# Design review: a two-helix minibinder against a Microcoleaceae alkaline phosphatase

The target is alkaline phosphatase from Microcoleaceae; the sequence below may be only one domain of it. The binder is a 68-residue minibinder.

Target sequence: MTGTHWDDVLQNPQYQENLLEAFDEEYYRQSNPDVNLAITQGTLSSGLQQYIYSGETEGRSPNQYFDESYYLTTNPDVANAVQVGAFSSGFEHFVMSGAEEGRNPSTQFNTGFYLAQNPDVLQAINSGVVSNAFSHYTLHGQFEGRIATSI

Starting design: MTKKERKAARKKRKKYLERQIKVFERMAKAVKKKMDKGGPDNPEWQTFYAKILKRLEKLKKLLKELEQ

Computed backbone of the complex, before any changes:
């Protein structure tokens, strides 16, 4: 019997790739002072390790452009799927399905708006450079002055 | 973007890349250690390790390009 979330992540290579692409260590530590303290004290090696171990199933957000609480609140079907164990988190649903369906990961990023404003991003997705628009913004767009939402 | 904004964005991108590289280097070491304890024939850990190394290579390439 697997007793940790590590085993679930290890069994899903596609999710591993999407998670590693999106995770923002500095945001995670700043947004989770308990995790940051544990790292400073040497009892935890990184926010990414804590996210995989337990933070994901606790409902923590892996970067500033994905908001777990927002995603579950605005997508009740996903909230139910997480509650019954079909996904470990809204984030898992988003990177595995929701982004392609056009769902919004937070108030800070609008999937449809970003794709409409940045046609080159679709080419990057289709060529395998990034997994989705959200990941493109996380890795590239935020540093290139691209606009993530109309509001 | 203005020249000032581009300079600030380049500095933020460099810091982002440097921090992510350190995190993935630590994760690679941690996963390698678990692979050694769990035996070399655990393909799930080997796959995860390979994905971490691939991501690390991409980040290092982006940092090198930024510094040129």
């Amino acid at each position: 019997m697997t007793g940790t979330h590590w085993d679930d992540v290890l069994q899903n290579p596609q999710y591993q790739e999407n998670l590693l692409e999106a995770f923002d260590e500095e945001y995670y530590r700043q947004s989770n002072p308990d995790v940051n303290l544990a790292i400073t004290q040497g009892t935890l090696s990184s926010g990414l390790q804590q996210y995989i171990y337990s933070g994901e199933t606790e409902g923590r957000s892996p970067n500033q452009y994905f908001d777990e609480s927002y995603y579950l609140t605005t997508n009740p079907d996903v909230a139910n799927a997480v509650q019954v164990g079909a996904f470990s988190s809204g984030f898992e649903h988003f990177v595995m399905s929701g982004a392609e369906e056009g769902r919004n990961p937070s108030t800070q990023f609008n999937t449809g708006f970003y794709l409409a404003q940045n046609p080159d991003v679709l080419q990057a997705i289709n060529s395998g450079v990034v997994s989705n628009a959200f990941s493109h913004y996380t890795l590239h767009g935020q540093f290139e002055g691209r606009i993530a939402t109309s509001i | 973007m203005t020249k000032k904004e581009r300079k600030a964005a380049r500095k933020k991108r460099k810091k982002y890349l440097e921090r992510q590289i350190k995190v993935f280097e630590r994760m690679a070491k941690a996963v390698k250690k678990k692979m050694d304890k769990g035996g070399p024939d655990n393909p799930e850990w080997q796959t995860f390790y390979a994905k971490i190394l691939k991501r690390l290579e991409k980040l290092k390439k982006l940092l090198k390009e930024l510094e040129q």

Structures and outcomes here are computed, not measured: each verdict on binding comes from how a structure prediction model judged the interface. Whether any of these designs binds in reality is unknown.

In the starting pose, two binder helices cover a mostly helical target surface. Along helix 1, binder R13 reaches target H140, F143 and E144, Q20 hydrogen-bonds through its side chain to the backbone of target F23 and E25, and F24 and M27 lie over target L20 and L48. On helix 2, binder W45 and F48 meet target W6 and L10, with F48 also touching Q16 and L20. Lower down, K51 and R55 form salt bridges with target E17 and E21. Each mutant below is compared with the working design, meaning the best one so far.

## Trial 1: Y16F + N42V + K51A

Basically, Y16F + N42V + K51A is predicted to push binding upward, by a plain margin. On helix 1, Y16 touches only target F143, while F16 also reaches D24 and L139. Residue 42, on helix 2, has no steady target contact before or after. K51 gives up its salt bridge with target E17 and its packing on P13, leaving A51 with only faint contact to Q16 and L20. The R55 salt bridge with target E21 disappears too. The broader contact at F16 may help, since phenylalanine suits a greasy, aromatic neighborhood, but the three substitutions are not separated. All three carry forward.

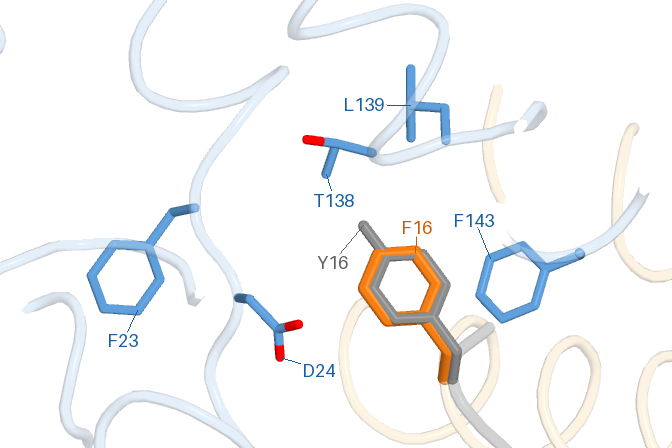
Y16F, with the old side chain gray, the new one orange and target residues F23, D24, T138, L139 and F143 blue. These views use one predicted model apiece and draw its polar contacts as dashes; the text counts only contacts that most of the models share.

## Trial 2: F48L

Binding was evaluated computationally for F48L, which hurts it badly in the prediction. In the working design, F48 sits mid-helix 2 against target W6, V9, L10, Q16 and L20. L48 keeps only W6. Elsewhere, R13 gains contact with H140, and R55 and K58 each gain a polar interaction with E21, while M1, A9 and F16 each lose a contact. Leucine is still hydrophobic, so the likely problem is its smaller size and missing ring. The working design stands.

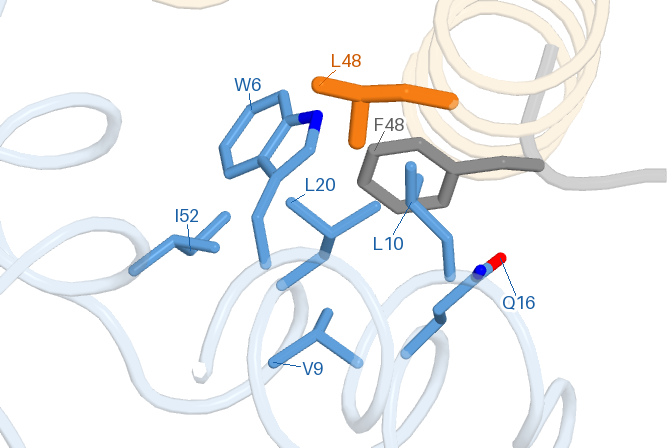
F48L beside target residues W6, V9, L10, Q16, L20 and I52.

## Trial 3: F48K

Checked in silico, F48K looks like a severe binder downgrade. It replaces the same phenylalanine, which spans target W6, V9, L10, Q16 and L20, with a lysine whose placement the model cannot settle, so no new contacts can be described. A charged side chain probably fits poorly among so many nonpolar target residues. The working design is unchanged.

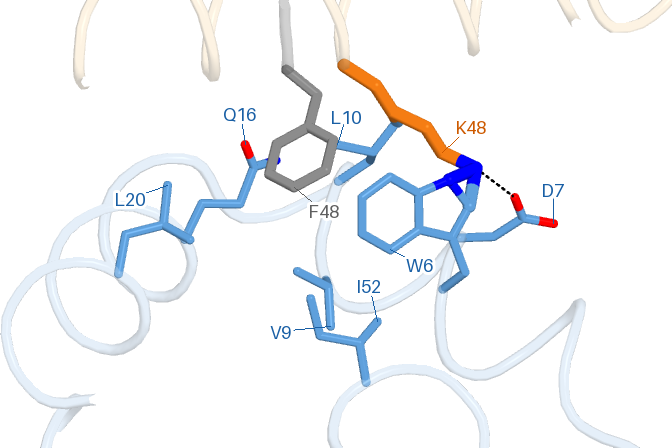
F48K beside target residues W6, D7, V9, L10, Q16, L20 and I52.

## Trial 4: F24K + R26D + F48Q

Once F24K + R26D + F48Q is made, the binder is predicted to grip the target far more loosely than the working design does. Before the change, F24 rests on target L20 and L48, R26 hydrogen-bonds through its side chain to the S45 backbone, and F48 fills its usual place by W6 and L10. The mutant has no reliable pose. Two aromatic side chains give way to polar ones, a plausible cause, though the share of each substitution is unknown. None is kept.

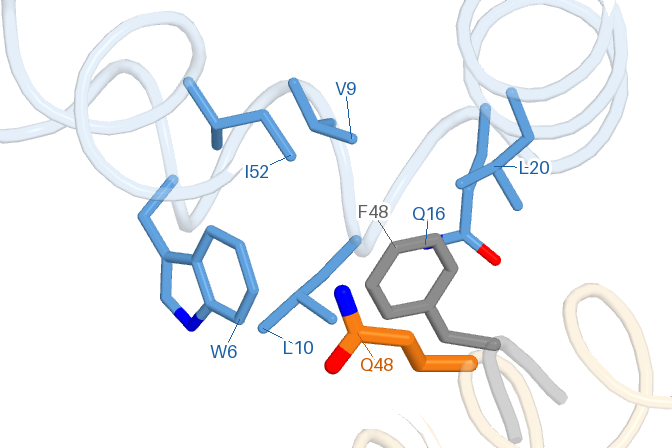
F48Q, one of the three substitutions, beside target residues W6, V9, L10, Q16, L20 and I52.

## Trial 5: R19K + F48V + K58R

Following R19K + F48V + K58R, this binder is predicted to bind the target much less tightly. R19 starts in a salt bridge with target E26, F48 lies across the W6 and L10 patch, and K58 makes only slight contact with V129. The new interface is not resolved with confidence. R19K and K58R both preserve positive charge, so the loss of bulk at F48V is a reasonable suspect, but the trial cannot prove it. The working design stays.

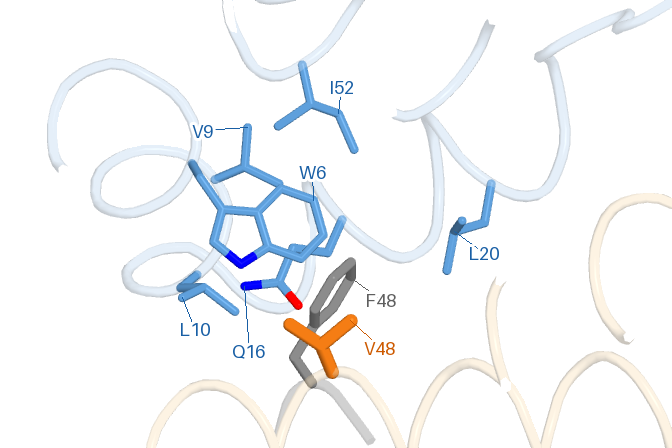
F48V, one of the three substitutions, beside target residues W6, V9, L10, Q16, L20 and I52.

## Trial 6: V23I + W45F + F48L

Where V23I + W45F + F48L is made, this binder's predicted affinity slips a long way. V23 touches target E25 and L48, W45 covers W6 and L10, and F48 reaches from W6 to L20. The mutant's own contacts cannot be read, as its predicted position is unreliable. F48L is already strongly unfavorable alone, so this result says little about V23I or W45F. Nothing carries forward.

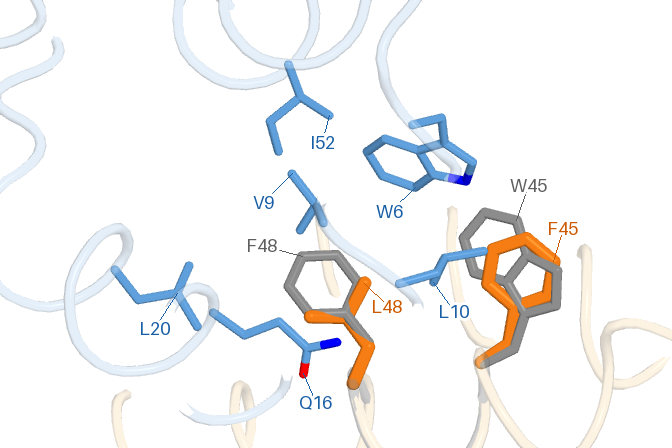
W45F and F48L, laid onto the earlier design's pose, beside target residues W6, V9, L10, Q16, L20 and I52.

## Trial 7: E44D

Basically, E44D is predicted to push binding nowhere. E44, near the start of helix 2, rests against target L10, and D44 does the same. The substitution keeps the negative charge and shortens the side chain, which apparently matters little here. With no gain, the working design keeps E44.

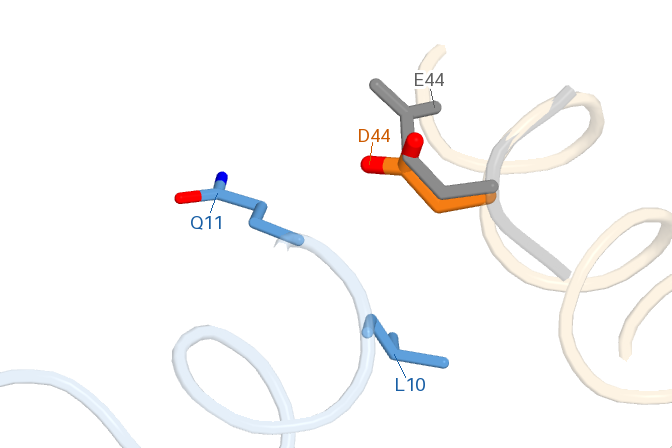
E44D beside target residues L10 and Q11.

## Trial 8: V23T + E44Q + F48R

Binding was evaluated in the model for V23T + E44Q + F48R, which hurts it severely. The residues replaced are V23 against target E25 and L48, E44 against L10, and F48 across W6, V9, L10, Q16 and L20. No trustworthy arrangement emerges for the replacements. Putting a charged arginine in F48's largely nonpolar surroundings is a likely contributor, but V23T and E44Q are not tested apart from it. The working design remains.

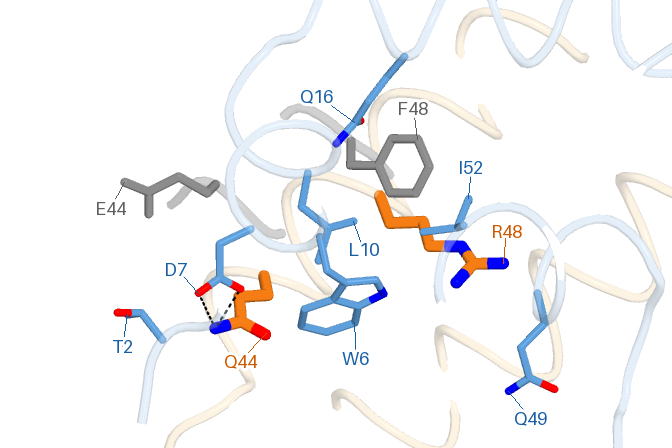
E44Q and F48R beside target residues T2, W6, D7, L10, Q16, Q49 and I52.

## Trial 9: R13K

Checked in silico, R13K looks like a binder downgrade, plain but not among the largest. On helix 1, R13 hydrogen-bonds to target H140 and to the L139 backbone, forms a salt bridge with E144 and lies against F143. K13 keeps the H140 bond and the F143 contact but loses the other two interactions; nearby, L62 gains contact with L139. Lysine has the charge but fewer groups for hydrogen bonding, which may explain the partial loss. R13 stays.

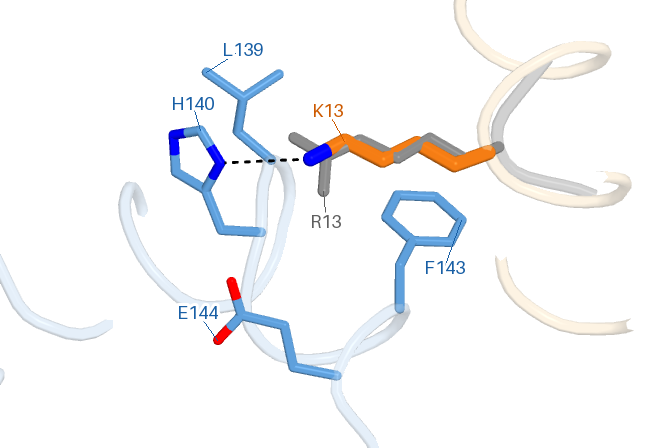
R13K beside target residues L139, H140, F143 and E144.

## Trial 10: R13N

Once R13N is made, the binder is predicted to grip the target far more loosely than the working design does. The arginine's links to target L139, H140, F143 and E144 are all at stake, and the model offers no dependable pose to show which survive. Asparagine is polar but short and uncharged, so it cannot replace the salt bridge with E144. R13 stays.

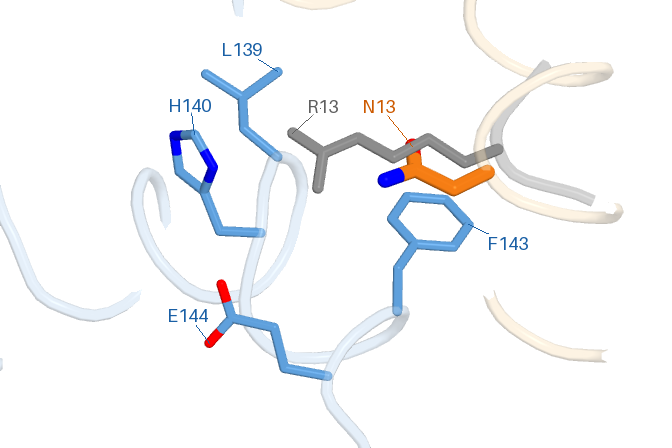
R13N beside target residues L139, H140, F143 and E144.

## Trial 11: R13A

Following R13A, this binder is predicted to bind the target much less tightly. Alanine takes the place of the arginine that engages target L139, H140, F143 and E144, and the resulting pose is too uncertain to interpret. Its side chain can neither hydrogen-bond nor carry charge, a probable reason for the drop. The working design is unchanged.

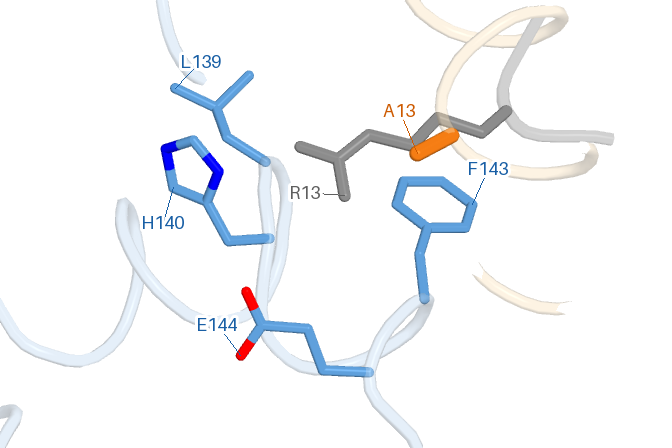
R13A beside target residues L139, H140, F143 and E144.

## Trial 12: E44G

Where E44G is made, this binder's predicted affinity is preserved. E44 rests on target L10, whereas G44 only grazes it. Removing the whole side chain costs nothing noticeable, so that contact probably contributes little. The mutant is no improvement, and E44 is retained.

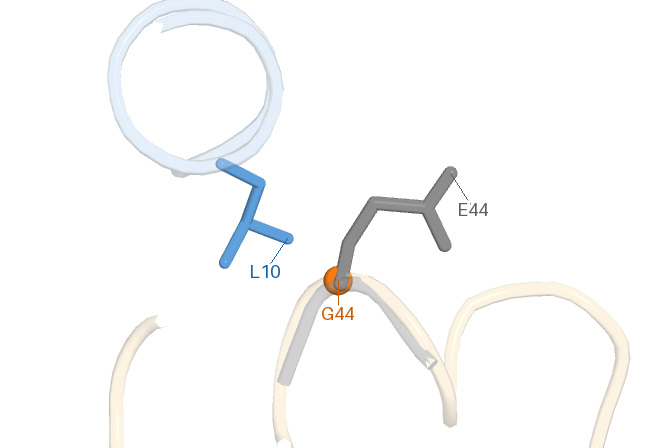
E44G beside target residue L10.

## Trial 13: Q20L

Basically, Q20L is predicted to push binding sharply downward. On helix 1, the Q20 side chain hydrogen-bonds to the backbone of target F23 and E25. The pose with L20 is not reliable enough to describe. Leucine is similar in size but cannot form those hydrogen bonds, which probably accounts for much of the loss. Q20 stays.

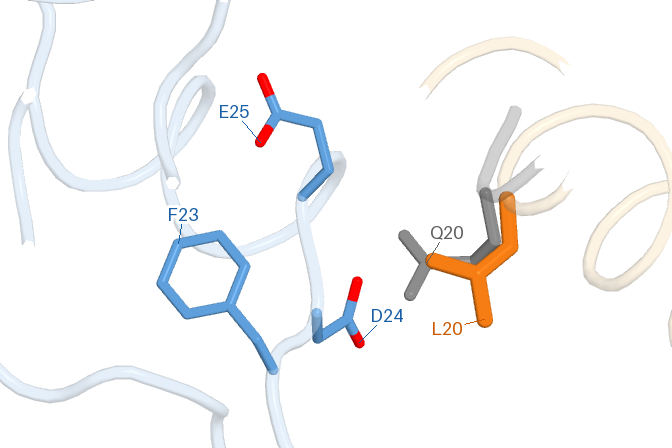
Q20L beside target residues F23, D24 and E25.

## Trial 14: F24Y + E44R + L62E

Binding was evaluated by prediction for F24Y + E44R + L62E, which hurts it greatly. Y24 keeps F24's contacts with target L20 and L48 and adds a side-chain hydrogen bond to the L20 backbone. R44 still touches L10. E62, however, only brushes L139 and H140, where L62 sits firmly on H140, and the R13 salt bridge with E144 is lost. A new negative charge near E144 could be unfavorable, but the three effects are not separated. None is adopted.

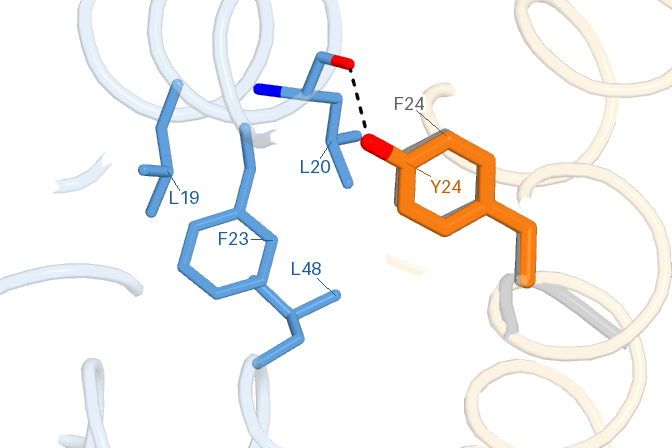
F24Y, one of the three substitutions, beside target residues L19, L20, F23 and L48.

## Trial 15: Q20M + V23F + I52W

Checked in silico, Q20M + V23F + I52W looks like a drastic binder downgrade. Q20 holds the backbone of target F23 and E25, V23 meets E25 and L48, and I52 on helix 2 touches L20. The mutant gives no confident view of its replacements. Methionine cannot restore the hydrogen bonds of Q20, and the two larger side chains may crowd the interface; the contributions remain tangled. The working design stands.

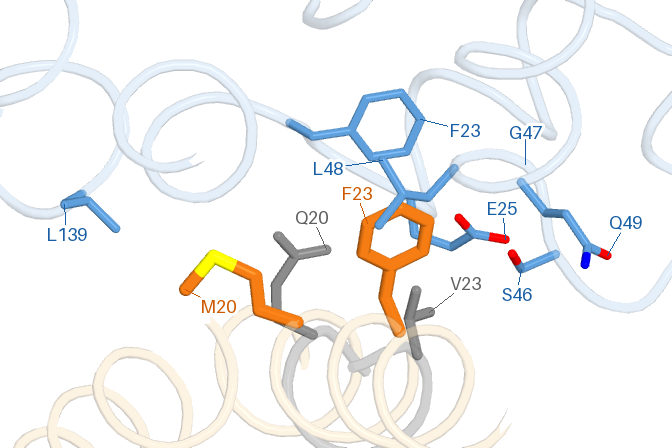
Q20M and V23F, laid onto the earlier design's pose, beside target residues F23, E25, S46, G47, L48, Q49 and L139.

## Trial 16: F16I

Once F16I is made, the binder is predicted to grip the target far more loosely than the working design does. F16 touches target D24, L139 and F143, but I16 retains only F143. The R13 salt bridge with E144 and the Q20 hydrogen bond to the E25 backbone also vanish, while K58 gains a salt bridge with E21. Isoleucine is hydrophobic but lacks an aromatic ring, which may be what this spot needs. F16 stays.

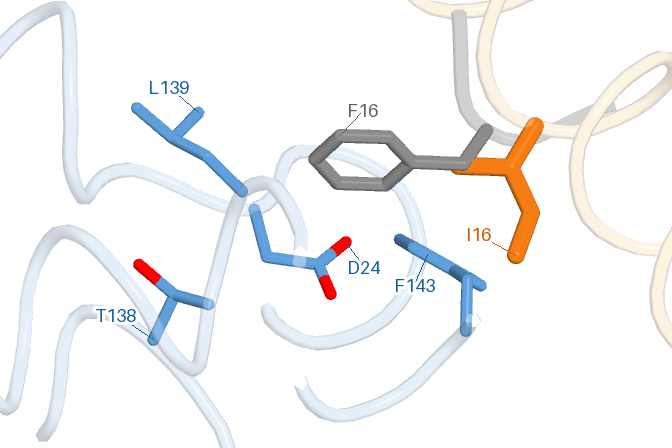
F16I beside target residues D24, T138, L139 and F143.

## Trial 17: V23I + E44H + K54A

Following V23I + E44H + K54A, this binder is predicted to bind the target much less tightly. V23 begins against target E25 and L48, E44 against L10, and K54 barely meets E17. The mutant's pose is unresolved, and these modest starting contacts do not explain so large a drop. No substitution can be singled out, and none is kept.

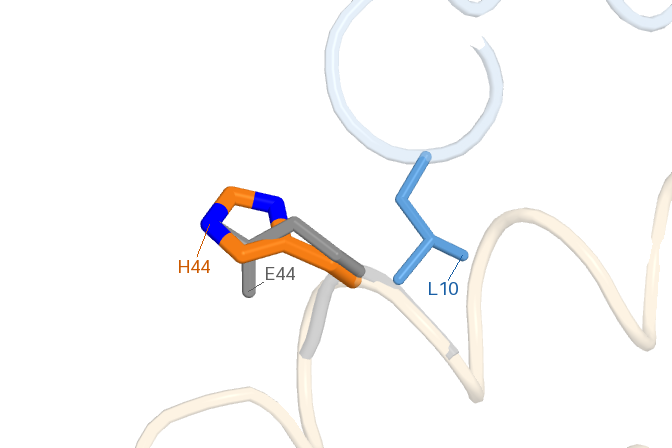
E44H, one of the three substitutions, laid onto the earlier design's pose beside target residue L10.

## Trial 18: R55M

Where R55M is made, this binder's predicted affinity climbs by a plain margin. R55, on helix 2, lies against target L20 and E21 without a salt bridge in the working design, and M55 touches the same two residues. K58 now forms a salt bridge with E21. Methionine's nonpolar side chain may suit L20 better than a charged arginine does. R55M carries forward, joining F16, V42 and A51.

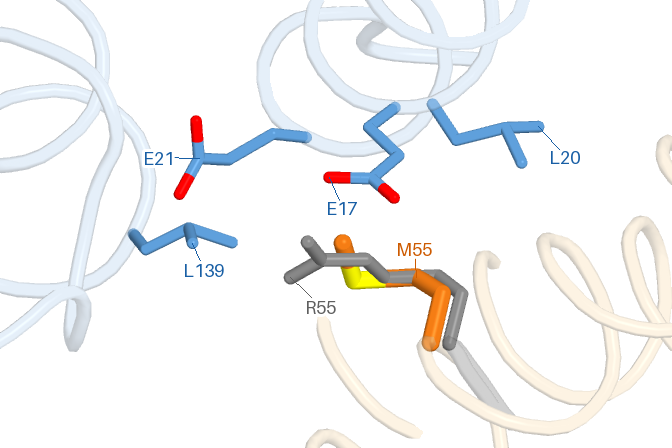
R55M beside target residues E17, L20, E21 and L139.

## Trial 19: F24Y + M27I + G39E

Basically, F24Y + M27I + G39E is predicted to push binding downward, by a plain margin. Y24 again keeps target L20 and L48 and adds a hydrogen bond to the L20 backbone. I27 holds on to L48 but loses M27's contacts with W6 and Q49, and V23 loses L48. Residue 39, in the loop, has no steady target contact either way. Isoleucine's shorter reach may contribute, though the trial does not isolate it. The working design stays.

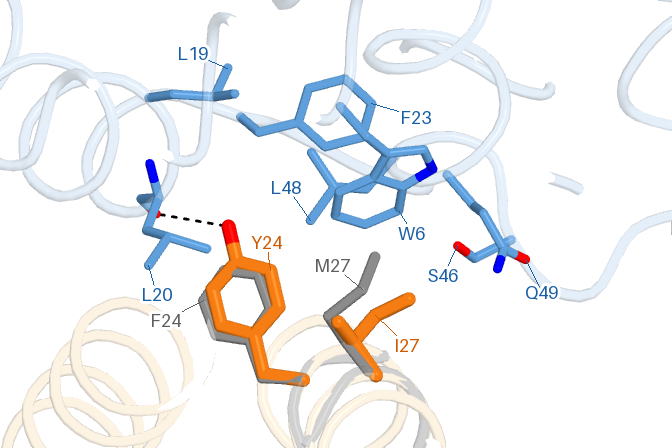
F24Y and M27I beside target residues W6, L19, L20, F23, S46, L48 and Q49.

## The final design

The best design is the one from trial 18, carrying Y16F + N42V + K51A + R55M. It is predicted to be far better than the start, with a confidently modelled interface.

Final design: MTKKERKAARKKRKKFLERQIKVFERMAKAVKKKMDKGGPDVPEWQTFYAAILKMLEKLKKLLKELEQ

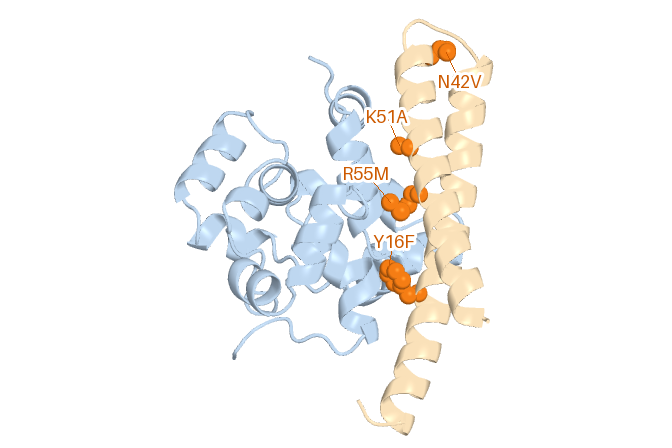
The whole final complex, with the target pale blue, the binder pale orange and the side chains that differ from the start shown as orange spheres.

## What this target wants from a binder

The predictions favor a large aromatic side chain at binder position 48, facing target W6, V9, L10, Q16 and L20. Leucine and lysine each fail there alone, and every combination that replaces F48 fails too. Position 16 also favors phenylalanine, beside target D24, L139 and F143: isoleucine alone is much worse, although the gain from Y16F arrives with two other changes.

Two polar anchors look equally important. Position 13 favors arginine, which can serve target L139, H140 and E144 together; lysine is a partial substitute, while asparagine and alanine are far worse. Position 20 favors glutamine, whose side chain holds the backbone of target F23 and E25; leucine alone is strongly unfavorable.

At position 55, methionine is favored over arginine beside target L20 and E21. Position 44 is forgiving, since aspartate and glycine each leave the prediction level. Evidence at 23, 24, 27, 45 and 62 comes only from combinations, so keeping the present residues there is the cautious choice, not a proven need.

Above all, the predictions advise against shrinking or charging position 48, and against trading the polar groups at 13 and 20 for greasy ones.